# Tuning a minibinder against a PemK-like protein

The starting design is a 92-residue minibinder that lies against its target, a PemK-like protein from Eubacteriales, using two helices.

Target sequence: MITEGEIWLVNFPFEENPNQFLPRPVIVLNVDLPQILSTKVTKHDPRATDRYDTPIQYWKEANLKYPSTARVSKTVPLKLSNFIHFIGRANFNDLLKIQEMYTEFFFKHM

Starting binder: QTLKERLKDMLDLLKRFRDGGGSGQHKKQALKVLRSQVIKIVKKNPVDDSEDKIVIELLSALKELLKKIDEKLDSESFFSSSNSDDDDDDEY

A model of the two together, with the target as the first chain:
């Protein structure tokens, strides 16, 4: 069962071509089936142009290969069918920070 | 930032969410994330007797407001959110 704080490899849709997918890791922020709210993870550093890019401090214990960034502005609802395989679990403090950035992003930009 | 300040900020965000705009489904998902944040903060910060009346009141207010907003959102229509994927992370 997929639960919040888990990191999974998923088929993540391209915005410009939503019929196309690229496998990439995500952090699960909330599960309200059939929707699984997930934040895109990248190995790139936080961007100066997006204040909601959130570094994953404890990336190694989460079983990520590289120092990684949560792209909070790229948080999307996924379906269970998008999930490929489990990677790890985000540290409690990382997950809490990412959730805080997401709720701030949502309320200030919606 | 102190626990009280964090709780007050969360309560303010919830009130703004209740009163503000946004898509119904996307708004509902954001509320559920905020609800999860509150639960985590409560578990991480056990009640202290000397300052706990204010913290207890803030936590109660947050829980009650979340319940009322969640009930209201279950009756609202849903909207799709945009999924933007930029060009800088094609691999991991």
């Amino acid at each position: 069962m997929i639960t919040e704080g888990e990191i999974w490899l998923v088929n993540f849709p391209f915005e410009e071509n939503p019929n196309q997918f690229l496998p990439r890791p995500v952090i699960v922020l909330n599960v309200d089936l059939p929707q699984i709210l997930s934040t895109k993870v990248t190995k790139h550093d936080p961007r100066a142009t997006d204040r909601y890019d959130t570094p994953i401090q404890y990336w190694k214990e989460a079983n990520l290969k590289y120092p990684s960034t949560a792209r909070v502005s790229k948080t999307v609802p996924l379906k269970l069918s998008n999930f490929i395989h489990f990677i790890g679990r985000a540290n409690f403090n990382d997950l809490l920070k990412i959730q805080e950035m997401y709720t701030e992003f949502f309320f200030k930009h919606m | 930032q102190t626990l009280k300040e964090r709780l007050k900020d969360m309560l303010d965000l919830l009130k703004r969410f209740r009163d503000g705009g946004g898509s119904g489904q996307h708004k509902k998902q954001a509320l559920k994330v905020l609800r999860s944040q509150v639960i985590k903060i409560v578990k991480k910060n056990p009640v202290d007797d000397s300052e706990d009346k204010i913290v207890i009141e803030l936590l109660s207010a947050l829980k009650e407001l979340l319940k009322k907003i969640d009930e209201k959102l279950d009756s609202e229509s849903f909207f799709s959110s945009s999924n933007s994927d930029d060009d800088d992370d094609d691999e991991y």

The binder's second helix does most of the work, following a helical stretch of the target from Phe92 to Phe107 and reaching across to its Glu4, Asp32, Gln35 and Leu37. The first helix adds a salt bridge from Arg6 to target Glu100 and sets Leu13 and Phe17 against the aromatic end of that stretch.

All structures and binding outcomes here are predictions, with no experimental measurements behind them. Each mutant is compared with the current lead, the best design so far, which at first is the starting design.

## 1. K28E and S84T

Swapping in K28E and S84T is predicted to weaken binding. Binder Lys28 only grazes target Asp32, and Ser84 sits in a loop with no steady contact. The mutant cannot be placed reliably on the target. Glutamate near an aspartate may be repelled, but the two mutations are not separated here.

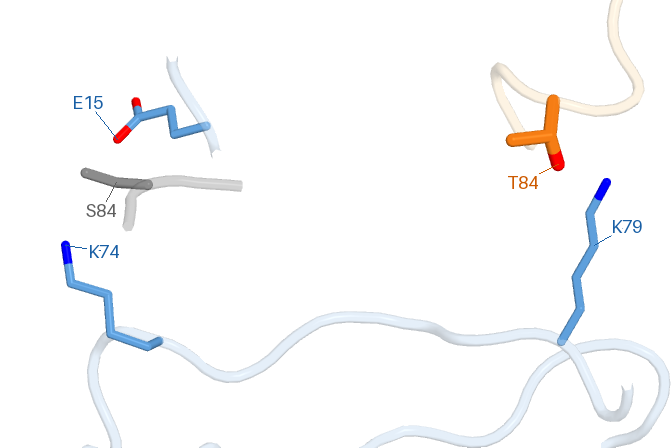
S84T near target Glu15, Lys74 and Lys79, with the mutant laid onto the earlier pose; close-ups show the old side chain in gray, the new in orange and target residues in blue. Each close-up shows one of several predicted models, with close polar atoms joined by dashes; the text counts only contacts that most of the models share.

## 2. V33N

There is reason to expect that V33N makes binding weaker. Binder Val33 nestles against target Gln99, Tyr102 and Thr103, whereas the mutant has no dependable pose. Asparagine is similar in size but polar, and burying its amide probably costs more than it returns.

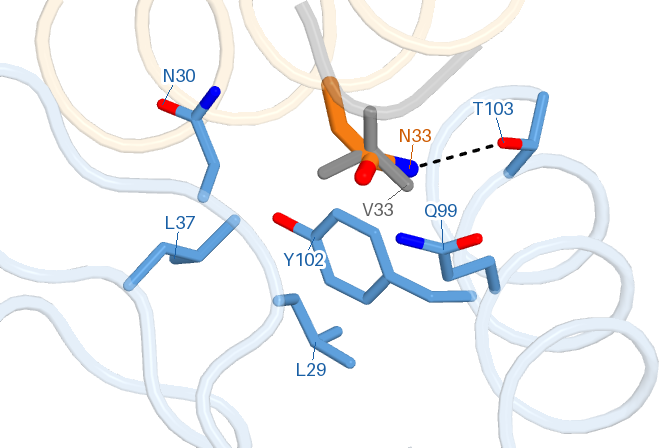
V33N among target Leu29, Gln99, Tyr102 and Thr103.

## 3. Q29I

With Q29I, the binder is predicted to grip the target worse. Its Gln29 hydrogen-bonds to target Gln35 and rests on Leu37. Isoleucine could offer packing but no side-chain hydrogen bond, which may be why the mutant's placement becomes uncertain.

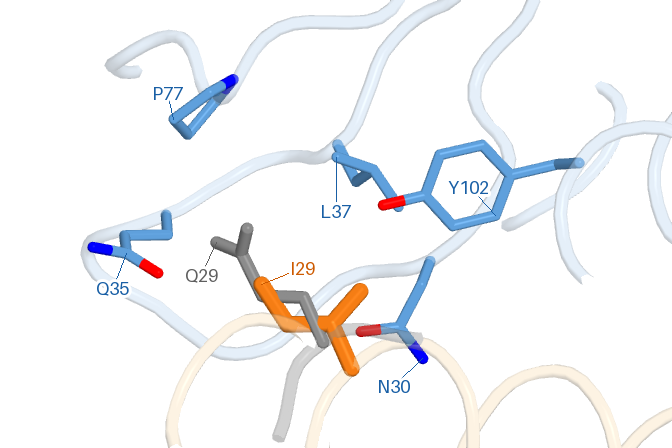
Q29I near target Asn30, Gln35 and Leu37.

## 4. M10F

By the model's reckoning, the M10F mutant is a weaker binder than the current lead. Met10, on the binder's first helix, has no steady target contact, and the mutant yields no trustworthy pose, so contacts do not explain the result. A rigid ring may simply fit poorly here.

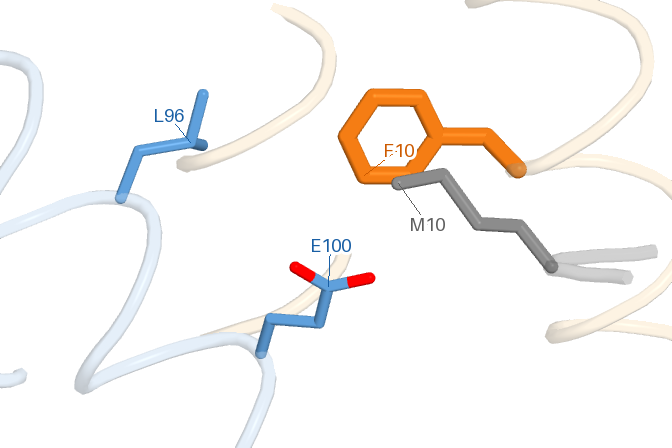
M10F near target Leu96 and Glu100.

## 5. A30G and N83S

Swapping in A30G and N83S should, by prediction, leave a weaker binder. Binder Ala30 lies against target Phe106, while the loop residue Asn83 has no lasting contact. No clear binding mode emerges. Glycine removes a packing methyl group and tends to loosen helices, a plausible cause, though N83S may contribute.

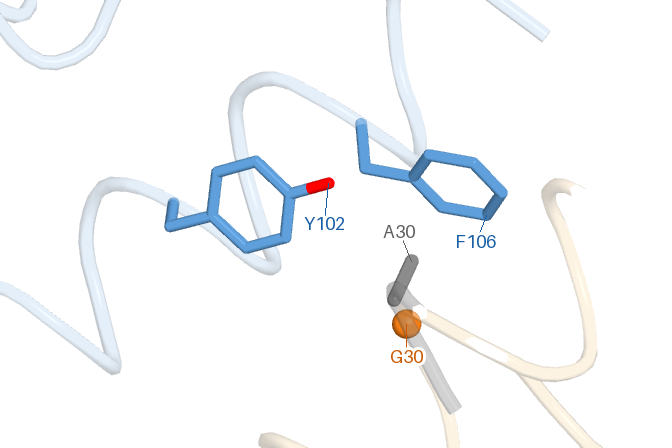
A30G beside target Tyr102 and Phe106.

## 6. Q37N

Q37N is expected to make binding neither stronger nor weaker. Binder Gln37 touches target Leu96, Gln99 and Glu100 and hydrogen-bonds to Thr103; the shorter asparagine keeps only the Gln99 contact. Binder Asp85 meanwhile gains a backbone hydrogen bond with target Lys74. That may compensate, or the lost contacts may be worth little. The lead keeps glutamine.

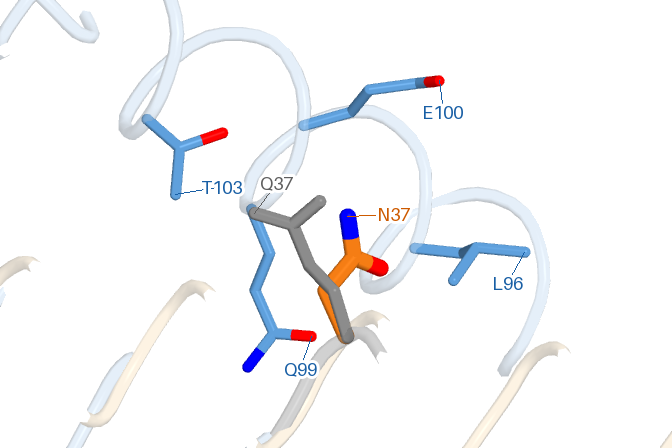
Q37N facing target Leu96, Gln99, Glu100 and Thr103.

## 7. Q37R and D89W

With Q37R and D89W, the modelled grip on the target is worse, and the pose is unresolved. Arginine could in principle pair with target Glu100, but may be too long for the space binder Gln37 occupies. Binder Asp89 has no steady contact, yet tryptophan changes the character of the acidic tail. Either mutation could be responsible.

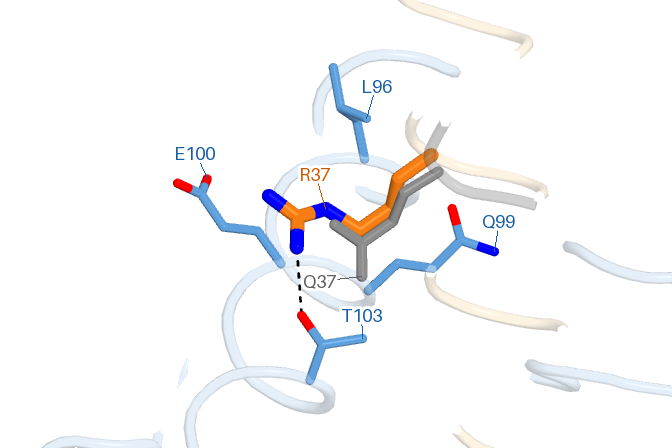
Q37R facing target Leu96, Gln99, Glu100 and Thr103.

## 8. K40I

The model rates the K40I mutant a weaker binder than the current lead. Binder Lys40 does two jobs: its hydrocarbon stem lies along target Phe92, Leu95 and Leu96, and its charged tip pairs with Glu4. Isoleucine has neither the reach nor the charge, which likely explains why no firm pose is found.

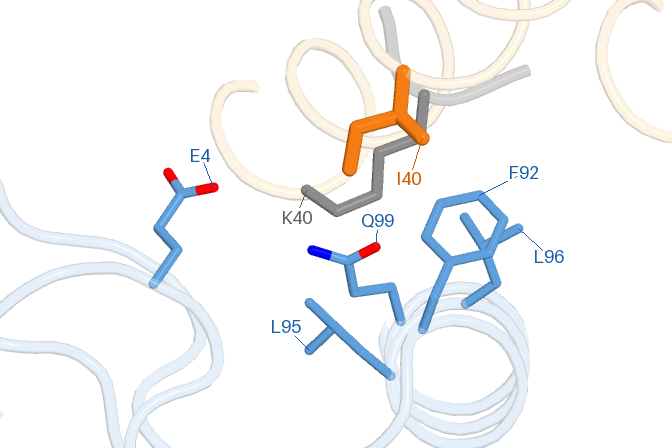
K40I with target Glu4, Phe92, Leu95, Leu96 and Gln99.

## 9. K28M

Swapping in K28M lowers the predicted affinity and leaves the docking uncertain. Methionine is roughly as long as lysine but uncharged. Both replacements of binder Lys28 remove a positive charge near target Asp32, suggesting that the attraction matters even with little direct contact.

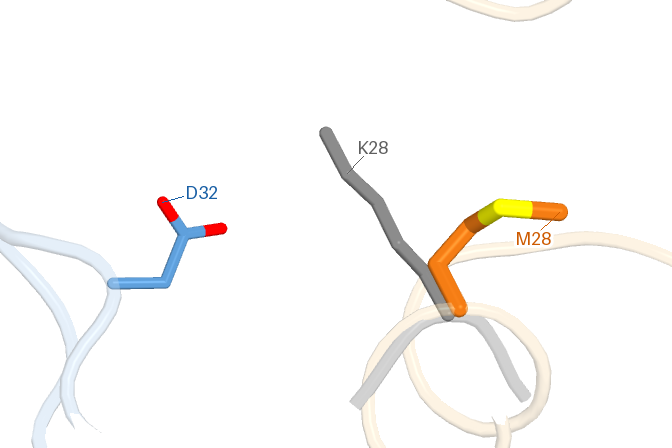
K28M near target Asp32.

## 10. L13F

There is reason to expect weaker binding from L13F. Binder Leu13 leans on target Phe107, and the mutant does not settle into a credible pose. Aromatic rings often pair well, but this one may be too bulky for the space leucine fills.

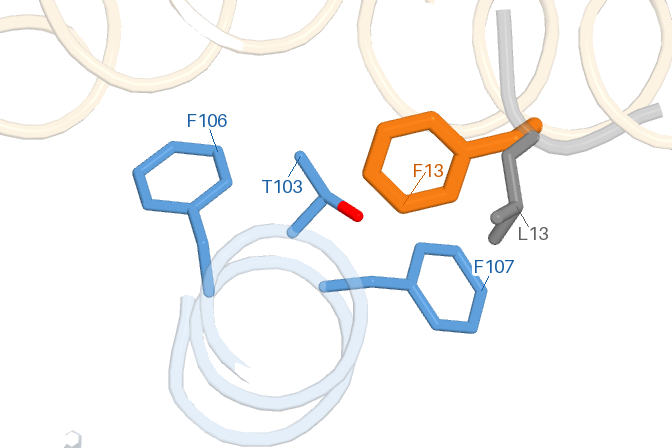
L13F beside target Thr103, Phe106 and Phe107.

## 11. S36N

With S36N, the binder is expected to hold the target less well. The small hydroxyl of binder Ser36 hydrogen-bonds to target Glu4 and Gln99. Asparagine is also polar, but its longer reach may spoil that geometry; the mutant's position is too uncertain to tell.

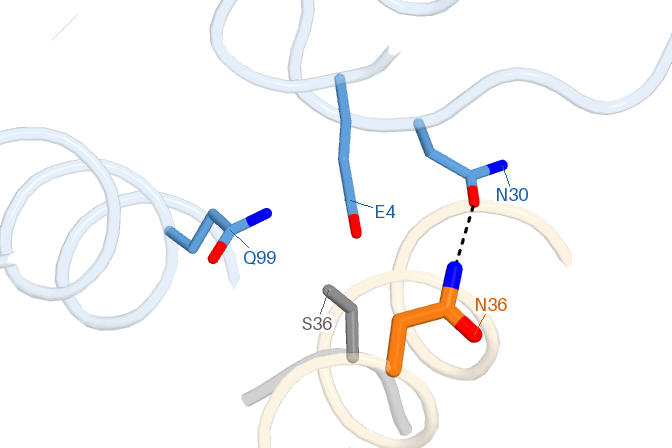
S36N with target Glu4, Asn30 and Gln99.

## 12. H26L

By the model's reckoning, the H26L mutant is a far stronger binder than the current lead. Binder His26 rests on target Phe106; leucine keeps that contact and adds Met110. A nonpolar side chain probably suits this greasy patch better than a polar ring.

The pose also shifts. Binder Gln25 leaves target Gln35 to hydrogen-bond with Asp32, binder Lys28 forms a salt bridge with that same aspartate, and binder Gln29 gains a hydrogen bond to target Asn30. Binder Lys32 loses its packing against Asp32. The benefit may owe as much to this reseating as to leucine's own contacts. H26L is carried forward in the new lead.

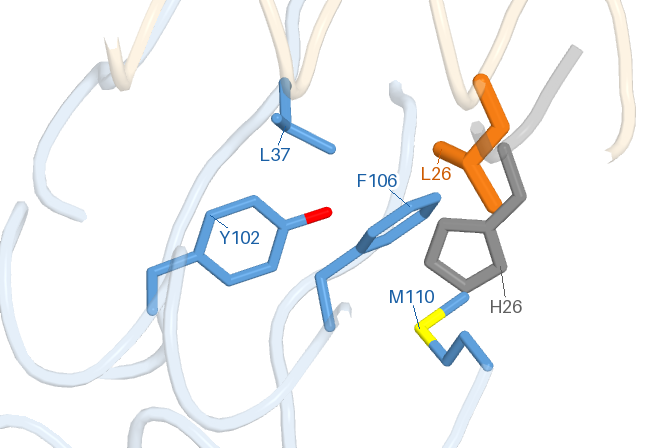
H26L with target Leu37, Tyr102, Phe106 and Met110.

## 13. R6E and L34M

Swapping in R6E and L34M is predicted to leave a far weaker binder. Binder Arg6 forms a salt bridge with target Glu100, which glutamate loses, while Met34 touches target Thr103 just as Leu34 does.

The binder moves: its Lys43 and Lys44 gain packing on target Phe92 and Leu96, respectively, but its Leu26 leaves Met110, its Lys28 loses the bridge to Asp32, and its Gln29 loses the bond to Asn30. Charge reversal is the likelier cause, although neither mutation is tested alone.

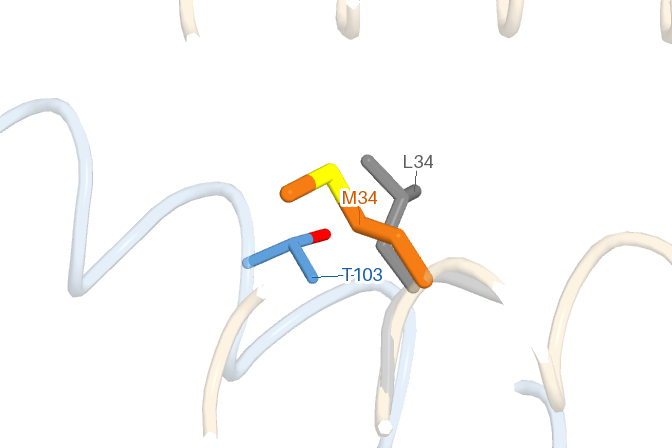
L34M beside target Thr103.

## 14. V33F

V33F is expected to make binding much weaker. In the current lead, binder Val33 is enclosed by target Leu29, Gln99, Tyr102 and Thr103. The mutant has no convincing pose, probably because the ring overfills the site. Taken with V33N, this suggests a need for both small size and nonpolar character.

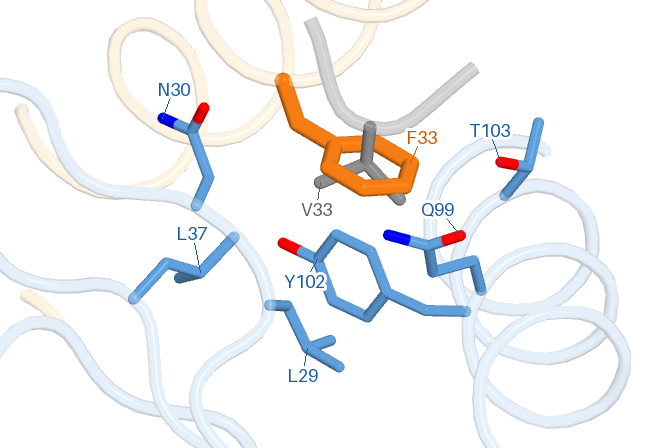
V33F among target Leu29, Gln99, Tyr102 and Thr103.

## 15. Q29H

With Q29H, the predicted grip is about the same. Binder Gln29 now hydrogen-bonds to target Asn30 and the backbone of Gln35, and packs against Asn30, Asp32 and Leu37. Histidine also bonds to Asn30 and Gln35 while touching Asp32, Gln35 and Leu37, and binder Ile41 gains contact with target Leu96. Unlike isoleucine, histidine preserves hydrogen bonding, which seems to be what counts. The lead is unchanged.

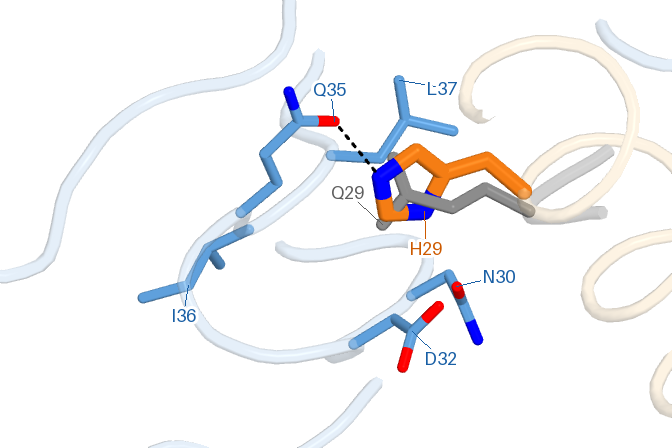
Q29H with target Asn30, Asp32, Gln35 and Leu37.

## 16. L13V and K40E

The model judges the L13V and K40E mutant a far weaker binder than the current lead, and cannot place it with confidence. Valine shortens binder Leu13, which reaches target Thr103 and Phe107. Glutamate at binder position 40 puts a negative charge where lysine pairs with target Glu4. Repulsion would fit the K40I result, but both mutations may contribute.

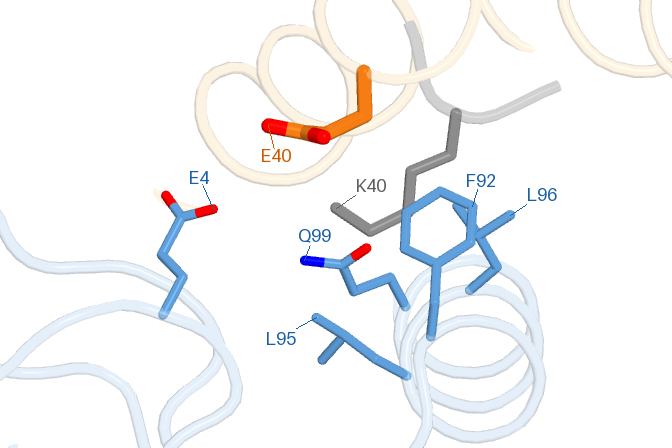
K40E with target Glu4, Phe92, Leu95, Leu96 and Gln99.

## 17. Q29H and A30T

Swapping in Q29H and A30T sharply reduces predicted binding, leaving no reliable pose. Q29H alone makes little difference to this lead, which points to A30T, by itself or in combination. Binder Ala30 sits against target Phe106, where a branched, polar threonine may crowd the ring and strain the helix.

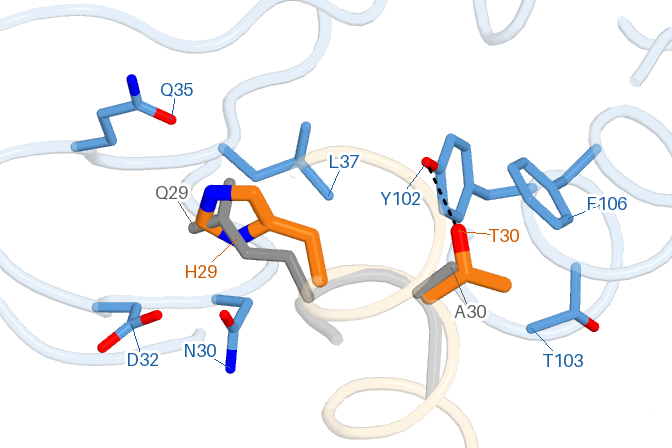
Q29H and A30T near target Asn30, Gln35, Leu37, Tyr102 and Phe106.

## 18. M10Q

There is reason to expect that M10Q makes binding stronger. In the current lead, binder Met10 packs against target Glu100; glutamine only brushes it. The pose shifts, bringing binder Ile41 onto target Leu96. A flexible polar residue may suit this acidic neighbor better than methionine or phenylalanine, though the contacts do not settle the cause. M10Q joins H26L in the lead.

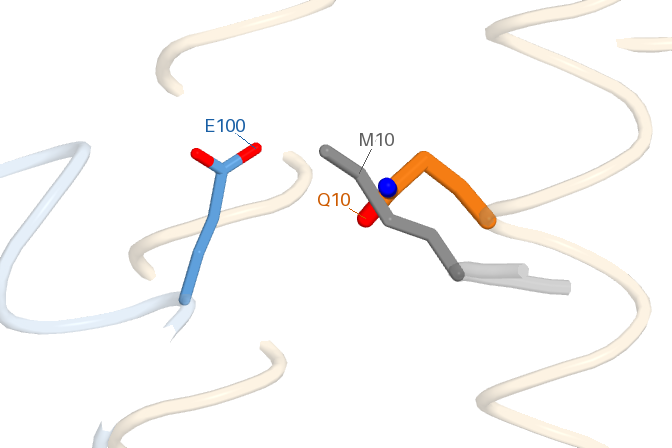
M10Q near target Glu100.

## 19. K8D and S77I

With K8D and S77I, the binder is predicted to grip the target better. Neither binder position, 8 in the first helix or 77 in a loop, contacts the target steadily before or after. Elsewhere, binder Leu13 gains packing on target Phe107, and binder Gln37 gains packing on Thr103 and a hydrogen bond to the Glu100 backbone while leaving Leu96. Binder Leu34 loses touch with Thr103. The effect appears indirect and cannot be assigned to either mutation. Both are kept.

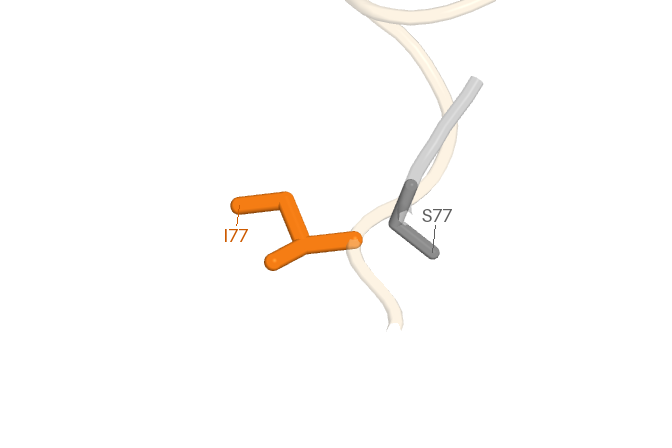
S77I, with the old binder laid onto the new pose and no target residue close enough to draw.

## The resulting design

The best design combines K8D, M10Q, H26L and S77I. It is predicted to bind far better than the start, with a confidently modelled interface.

Final binder: QTLKERLDDQLDLLKRFRDGGGSGQLKKQALKVLRSQVIKIVKKNPVDDSEDKIVIELLSALKELLKKIDEKLDSEIFFSSSNSDDDDDDEY

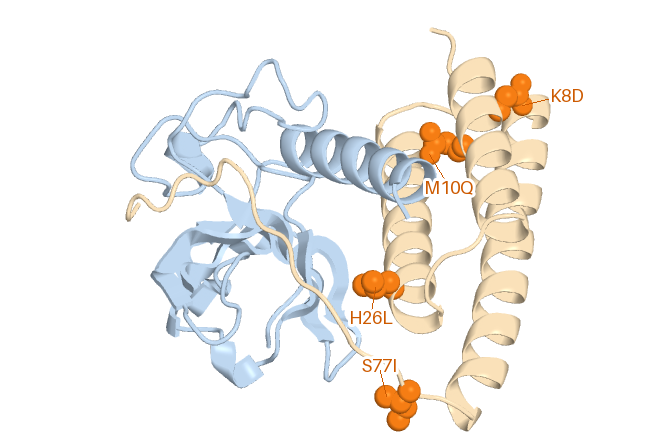
The final complex, with the target pale blue, the binder pale orange and side chains that differ from the start as orange spheres.

## What this target wants from a binder

The predictions favor closely fitted nonpolar side chains along the target's helical face. Leucine at binder position 26 brings the one large gain and ends up against target Pro77 and Phe106. Alanine at binder position 30 and leucine at 13 help cover target Phe106 and Phe107, while valine at 33 fits beside Tyr102.

Around that core, they favor positive charges facing the target's acids: binder Lys40 at Glu4, Lys28 and Lys32 at Asp32 and, on less direct evidence, Arg6 at Glu100. Binder position 36 suits a small hydroxyl, 29 a hydrogen-bonding glutamine or histidine, 37 either glutamine or asparagine, and 10 glutamine. In the final model the binder's tail also meets the target, with Asp88 at target Arg71 and Tyr92 at target Tyr66, but no mutant tests those contacts.

The predictions argue against phenylalanine at binder positions 10, 13 and 33, asparagine at 33 or 36, isoleucine at 29, removing the charge at 28 or 40, and probably straying from alanine at 30.